Designing a nanobody against a GIY-YIG domain protein

A leucine on one of the target's helices sits at the heart of this site, with aspartates nearby and the starting binder's loops gathered around it. The target is a GIY-YIG domain-containing protein from Actinomycetes, and the binder is a nanobody. All structures and binding effects here are computed; none is measured in a laboratory.

Target sequence: MNIDGPLWTQVASAAKHDPRTTRRRDIPIAPGVYIWFKNGEPVYAGRAKGAKGLRDRLSNHLAKTVDLSRSTFRASVASDLLGLSRAVTTARPSVLTLDQIALVNDWISGCQLAWVECESVEATIAFEIALISERRPPLNIQ

Starting nanobody: QVQLQESGGGLVQAGGSLRLSCAASGNGVKGLIFGWYRQAPGKEREFVAAIMSENAHIYADSVKGRFTISRDNAKNTVYLQMNSLKPEDTAVYYCASMTQDYWGQGTQVTVSS

Predicted starting complex, target first:
């Protein structure tokens, strides 16, 4: 790690939320970028630009259900922890066992979540591209 | 802080068996989820098995039916019983905490044909 650019320094200062207690209503309806941290390090970053913005996008990532196809973050965690392919982790209906899902959910429960609201969808896209260009987190596989 | 120490590796003929042990010590060992990974030369580290509780186990498809993970909570020790070993099981095997970033130093398993 040790050298963070200005954008990662900025997002590292954002308020951290515990995924175990973050409720849908706590998440703003706004476009923005979001970052997942594990042990103080950014592990995944993404953007939210849909109709309900951060609220809908993060609700998918905070879900604990067996179907990972609505959450690229949860699918990436499963791939990293279990060595499973994207085809397996995003299959519908889900082919993951309850034990595999429990491990993914447990890993995520130890993360911290942060977000930054953006003025527009255009600003959101630009910010996320800039963050990834500055440093790509390990779970941002492509 | 948790320390993990693997043992039980060695050289074995194809079709043979080995039992790996992982002794865990330190604060917070109770309640951790443990697993085994392996890494063959020139390959990426690969998930092998995890134990979440006495009744909750996960295995990679490549080892299902041949490997068994277990845990002795009194000894804070996790075991990997490896049966019907194949040359492709040759690797350094690492014990790990799945919820924290603690790793053992690894134990070599070599399966000759």
């Amino acid at each position: 790690m040790n050298i963070d650019g200005p954008l990662w320094t900025q997002v590292a200062s954002a308020a951290k939320h515990d995924p175990r207690t973050t409720r849908r209503r706590d998440i703003p309806i706004a476009p923005g970028v979001y970052i997942w941290f594990k042990n103080g390090e950014p592990v995944y970053a993404g953007r939210a630009k849909g109709a309900k913005g951060l609220r809908d996008r993060l609700s998918n990532h905070l879900a604990k259900t067996v179907d990972l196809s609505r959450s690229t973050f949860r699918a990436s965690v499963a791939s990293d922890l279990l060595g499973l392919s994207r085809a397996v982790t995003t299959a519908r209906p889900s082919v993951l066992t309850l034990d595999q899902i429990a491990l993914v959910n447990d890993w995520i429960s130890g993360c911290q979540l942060a977000w930054v609201e953006c003025e527009s969808v255009e600003a959101t896209i630009a910010f996320e591209i800039a963050l990834i260009s500055e440093r790509r987190p390990p779970l941002n596989i492509q | 802080q948790v320390q993990l120490q693997e043992s039980g590796g060695g050289l074995v003929q194809a079709g043979g068996s080995l039992r790996l042990s992982c002794a865990a010590s330190g604060n917070g060992v109770k309640g951790l989820i443990f697993g085994w990974y392996r890494q063959a030369p020139g390959k990426e580290r690969e998930f092998v098995a995890a134990i979440m509780s006495e009744n909750a186990h996960i295995y990679a498809d490549s080892v299902k039916g041949r490997f068994t993970i277990s845990r002795d909570n009194a000894k804070n020790t996790v075991y990997l019983q490896m049966n019907s070993l194949k040359p492709e099981d040759t690797a350094v095997y690492y014990c790990a905490s799945m919820t924290q970033d603690y790793w053992g130093q690894g134990t070599q398993v070599t399966v000759s044909s």

Numbering runs sequentially along each chain and follows no antibody scheme. At the start, the binder's Ile33, Met52, Ile58 and Met98, from the loops CDR1, CDR2 and CDR3, surround that leucine, the target's Leu103. In the binder's framework, Tyr37 hydrogen-bonds to the backbone of target Leu81, and Phe47 rests on target Leu82. Every swap is made in the binder, on the running best, and is carried forward only if the design improves on it.

1. Do I33L and Q100N together leave binding unchanged? No, predicted binding falls sharply. Ile33 in CDR1 lies against the target's Leu103 and Asp106, while the binder's Gln100 in CDR3 only grazes target Asn39. The variant has no reliable modelled placement on the target. Both swaps are conservative, so shape may matter here, but either could be responsible.

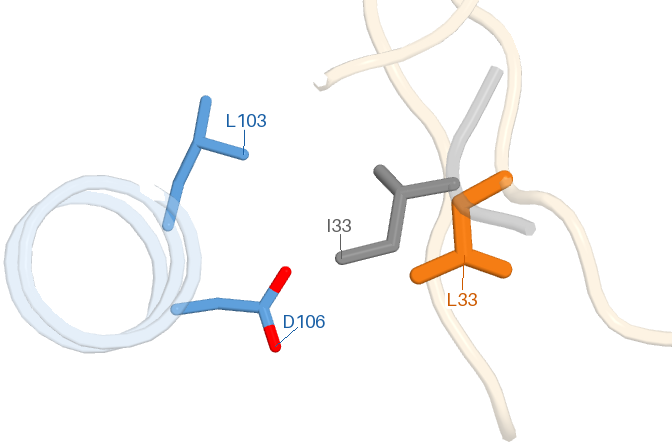
I33L beside target Leu103 and Asp106, with the old side chain gray, the new one orange and target residues blue. In every panel, a dashed line is a polar contact in that particular model; only those that persist from model to model count as bonds in the text.

2. Would A56Y with Q100V hurt the binder's grip? Yes, the predicted grip is much weaker. Ala56 in CDR2 just brushes target Asp99, and the binder's Gln100 brushes target Asn39. After the swaps, no convincing complex emerges. Tyrosine may crowd the helix, or valine may suit CDR3 poorly.

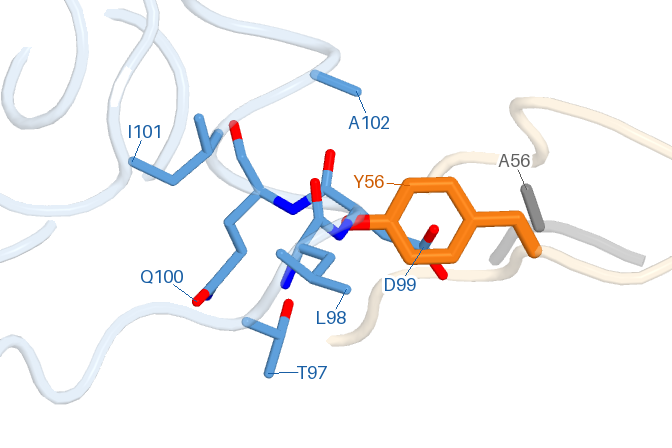
A56Y near the target stretch from Thr97 to Ala102.

3. Is there any binding penalty from I58V and D101R? Yes, a large predicted one. Ile58 in CDR2 covers the target's Asp99, Gln100 and Leu103, and Asp101 in CDR3 lightly touches target Asn39. Valine trims the packing surface and arginine reverses a charge. The variant's position is too uncertain to show which matters.

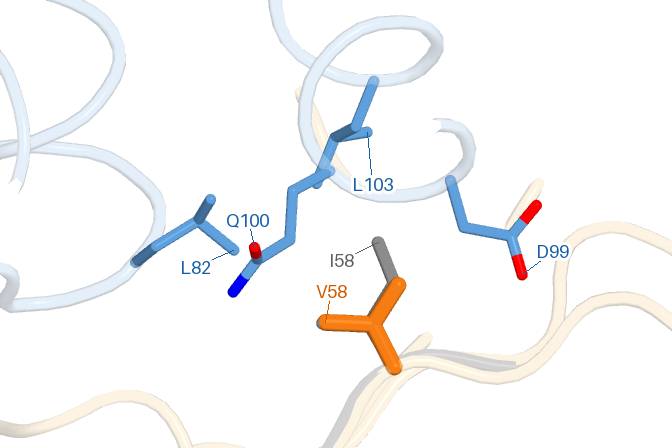
I58V with target Leu82, Asp99, Gln100 and Leu103.

4. Does I58R make this binder stickier? No, it is predicted to be far less sticky, with no dependable bound arrangement. Arginine might seem a natural partner for target Asp99, but Ile58 also lies on target Leu103. A long, charged side chain probably replaces that compact hydrophobic contact badly.

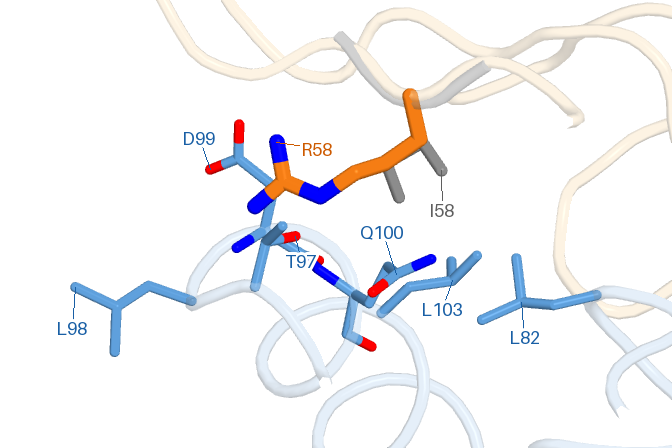
I58R among target Leu82, Asp99, Gln100 and Leu103.

5. Does the pair I33F and A56G help, hurt or do neither? It helps predicted binding greatly. Phe33 keeps isoleucine's contacts with target Leu103 and Asp106 and adds Ala102, while Gly56 skims target Asp99 as alanine does. The binder's Met52 lets go of target Ala102 and Leu103. In CDR3, Thr99 gains a hydrogen bond to target Asp106, and the backbone of Gln100 gains one to target Asn39. The ring plausibly covers more of the helix and glycine may ease the loop's fit, though neither can be credited separately. Both enter the running best.

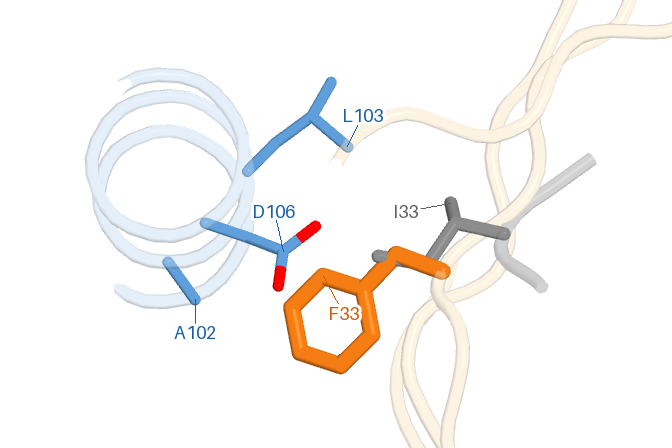
I33F with target Ala102, Leu103 and Asp106.

6. Is it true that M52F makes a weaker binder? True, and by a wide predicted margin. Met52 in CDR2 now rests against target Asp99, whereas the phenylalanine variant finds no settled position. Methionine can bend to fit its surroundings, and a rigid ring may be unable to.

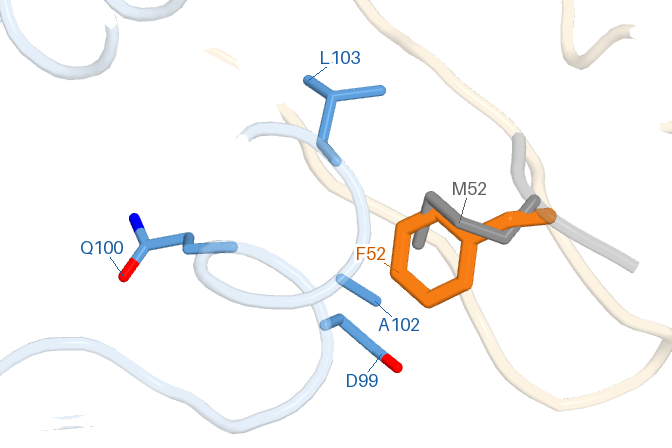
M52F near target Asp99, Gln100, Ala102 and Leu103.

7. Is binding the same after F33E and T99Q? No, it drops steeply in the prediction, and the complex becomes uncertain. Glutamate replaces the ring on target Ala102 and Leu103 and brings a negative charge near target Asp106. Glutamine removes the Thr99 hydroxyl that hydrogen-bonds to that same aspartate. Either change could account for the loss.

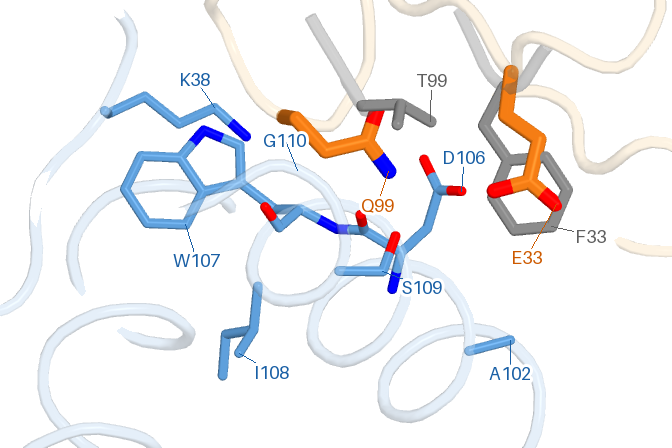
T99Q and F33E with target Lys38, Ala102, Asp106 and Trp107.

8. Would T99I loosen the binder's hold? Yes, the modelled hold weakens greatly. Thr99 hydrogen-bonds to target Lys38 and Asp106 through its backbone, and to Asp106 through its side chain. With isoleucine, no trustworthy complex is found. It branches like threonine but is larger and has no hydroxyl, which suggests that this spot needs a small polar group.

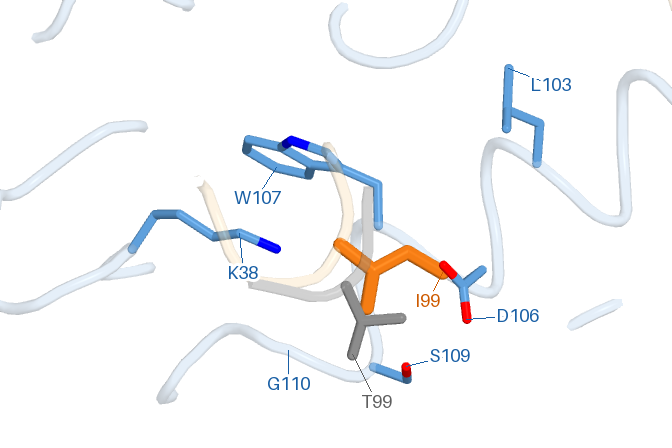
T99I with target Lys38, Leu103, Asp106 and Trp107.

9. Do I58E and Y102L carry a binding penalty? Yes, a heavy one is predicted, and the binder's placement is left in doubt. Ile58 by now touches target Leu82 as well as Asp99, Gln100 and Leu103, while Tyr102 in CDR3 has no lasting target contact. An acid between leucines and an aspartate is the likelier culprit, although Tyr102 could matter indirectly.

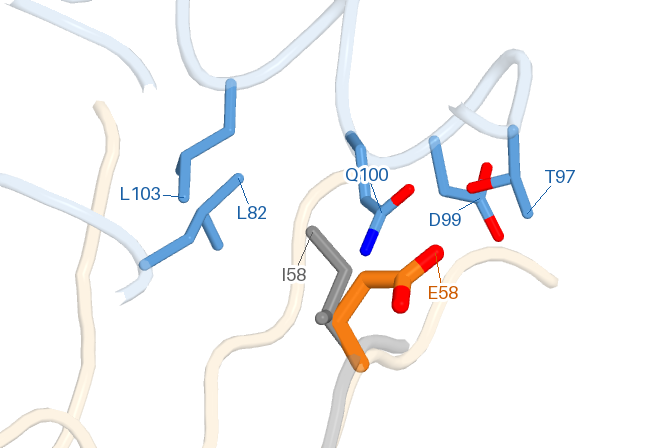
I58E with target Leu82, Asp99, Gln100 and Leu103.

10. Is the binder stickier with A50E? No, it is expected to be much less so. Ala50 in CDR2 sits against target Leu103, and the glutamate variant cannot be placed with confidence. Pressing a larger, charged group onto a leucine probably costs both room and contact with water.

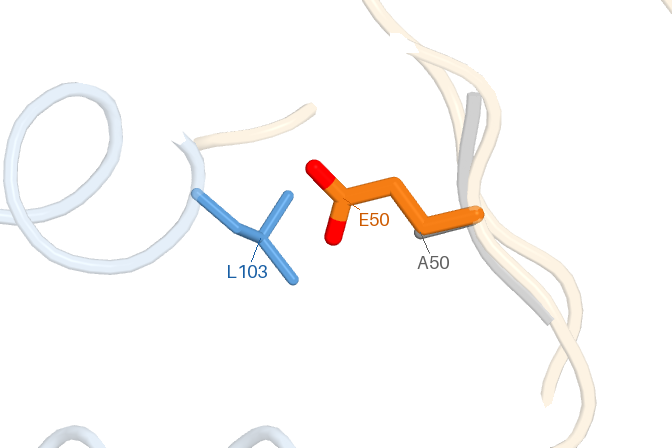
A50E beside target Leu103.

11. Is M98F helpful, harmful or neutral? Helpful, with a clear predicted gain. Met98 in CDR3 packs against target Leu103 alone. Phe98 keeps that contact, reaches target Leu81 and Trp107, and hydrogen-bonds through its backbone to target Lys38. The broad ring appears to bridge hydrophobic side chains that methionine leaves untouched. M98F joins I33F and A56G in the running best.

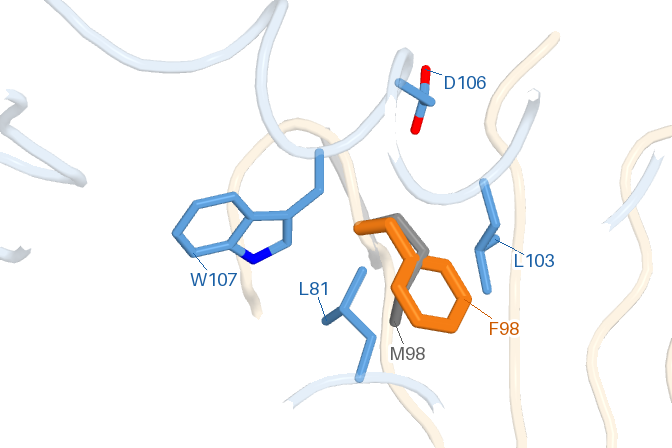
M98F with target Leu81, Leu103, Asp106 and Trp107.

12. Is it true that G56E weakens the binder? True, computed binding is far poorer. Gly56 lies at the edge of target Asp99, and glutamate there leaves no credible bound structure. Like charges may repel, or the loop may have little room for a side chain.

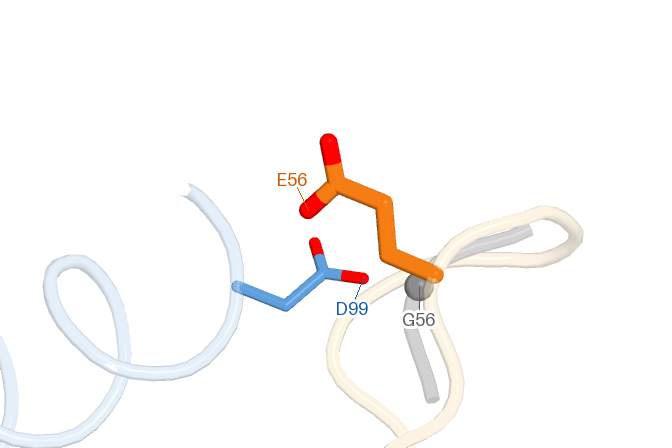
G56E beside target Asp99.

13. Do F98K and T99S leave binding as it is? No, predicted binding goes down a long way. Lys98 only grazes target Lys38, Asp106 and Trp107, giving up the ring's packing on Leu81, Leu103 and Trp107. Ser99 still hydrogen-bonds to target Asp106 and finds new bonds to Leu103 and Trp107, but the binder's backbone bonds to target Lys38 and Asn39 disappear. The new polar contacts seem not to repay these losses, though the two swaps cannot be separated.

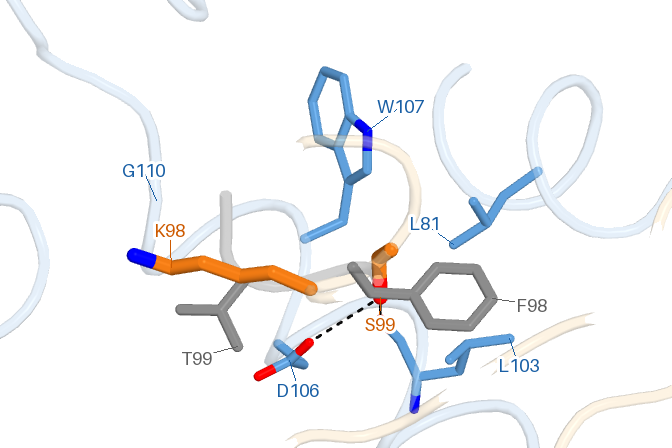
T99S and F98K with target Leu81, Leu103, Asp106 and Trp107.

14. Would I58L with F98L hurt the grip? Yes, severely, according to the prediction. Leu58 keeps target Asp99 and Gln100 but loses Leu82 and Leu103, and Leu98 retains only target Leu103. The backbone bonds from binder His57 to target Asp99 and from binder Thr99 to target Asp106 also go, although Thr99 now packs against that aspartate. Both new residues are hydrophobic, so shape and reach seem to count as well.

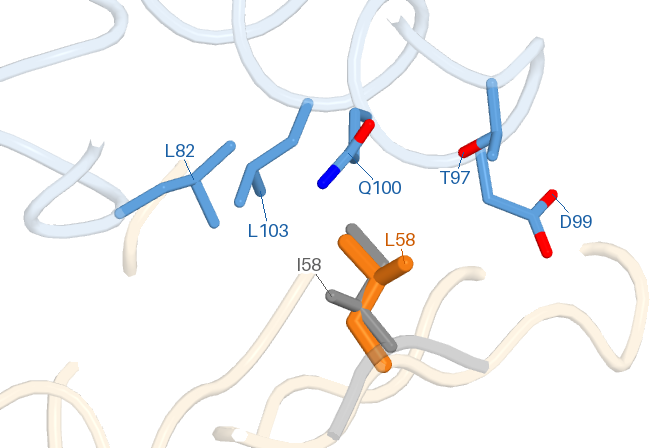
I58L with target Leu82, Asp99, Gln100 and Leu103.

15. Is there any penalty for D101N? Yes, a large predicted one. Asp101 rests against target Lys38, whereas Asn101 keeps no steady contact. The whole binder shifts, with Ile58 leaving target Leu82 and Phe98 leaving target Trp107. Asparagine is nearly the same size but uncharged, so attraction to the lysine may help hold the binder in place.

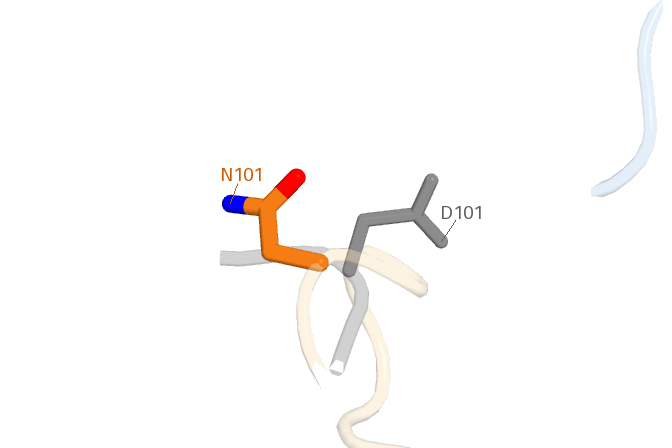
Close-up of D101N, with no target residue near enough to be drawn.

16. Does D101L make the binder stickier? No, it is modelled as far less sticky, with no reliable position on the target. Leucine offers no charge to target Lys38, Asp101's neighbour. As with asparagine, losing the acid is a plausible cause.

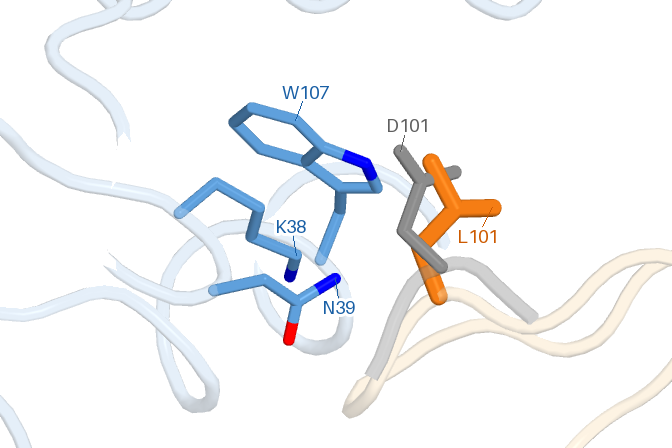
D101L near target Lys38, Asn39 and Trp107.

17. Does G56V help, hurt or make no difference? It hurts predicted binding badly. Glycine's light touch on target Asp99 gives way to an unresolved complex. Valine is uncharged, so repulsion cannot explain every loss here. Limited room or a need for backbone flexibility would fit valine, glutamate and the earlier tyrosine alike, though the contacts do not settle it.

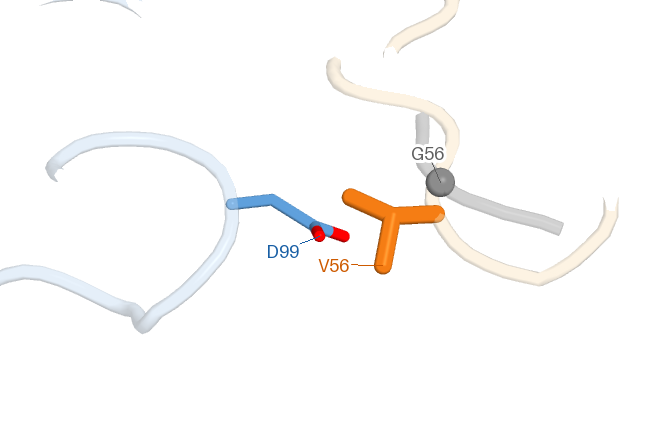
G56V beside target Asp99.

The best design overall is design 11, carrying I33F, A56G and M98F. Its interface is modelled with confidence, and its predicted binding is far better than that of the start.

Final sequence: QVQLQESGGGLVQAGGSLRLSCAASGNGVKGLFFGWYRQAPGKEREFVAAIMSENGHIYADSVKGRFTISRDNAKNTVYLQMNSLKPEDTAVYYCASFTQDYWGQGTQVTVSS

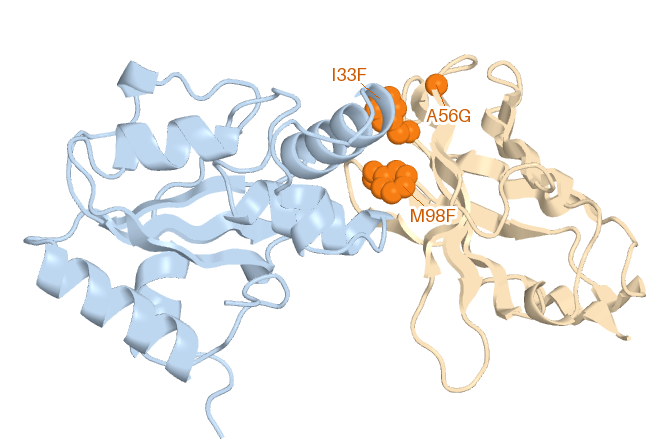
The final complex, with the target pale blue, the binder pale orange and side chains that differ from the start as orange spheres.

What does this target want from a binder? The predictions favor close hydrophobic packing around its Leu103. Phenylalanine at binder position 98 spans target Leu81, Leu103 and Trp107, and phenylalanine at 33, introduced together with Gly56, covers target Ala102, Leu103 and Asp106. Small Ala50, flexible Met52 and branched Ile58 complete the patch. Framework Tyr37 and Phe47, never varied, meet target Leu81 and Leu82.

Around that patch, the predictions favor specific polar partners: threonine at binder position 99 for target Asp106, and aspartate at 101 beside target Lys38. Backbone hydrogen bonds from binder residues 98 to 100 reach target Lys38, Asn39 and Asp106, and another links binder His57 to target Asp99.

The predictions disfavor charges in the hydrophobic patch, a ring at binder position 52, bulk at 56, and loss of the hydroxyl at 99 or the acid at 101. Even a side chain of similar size and chemistry cannot be assumed to fit.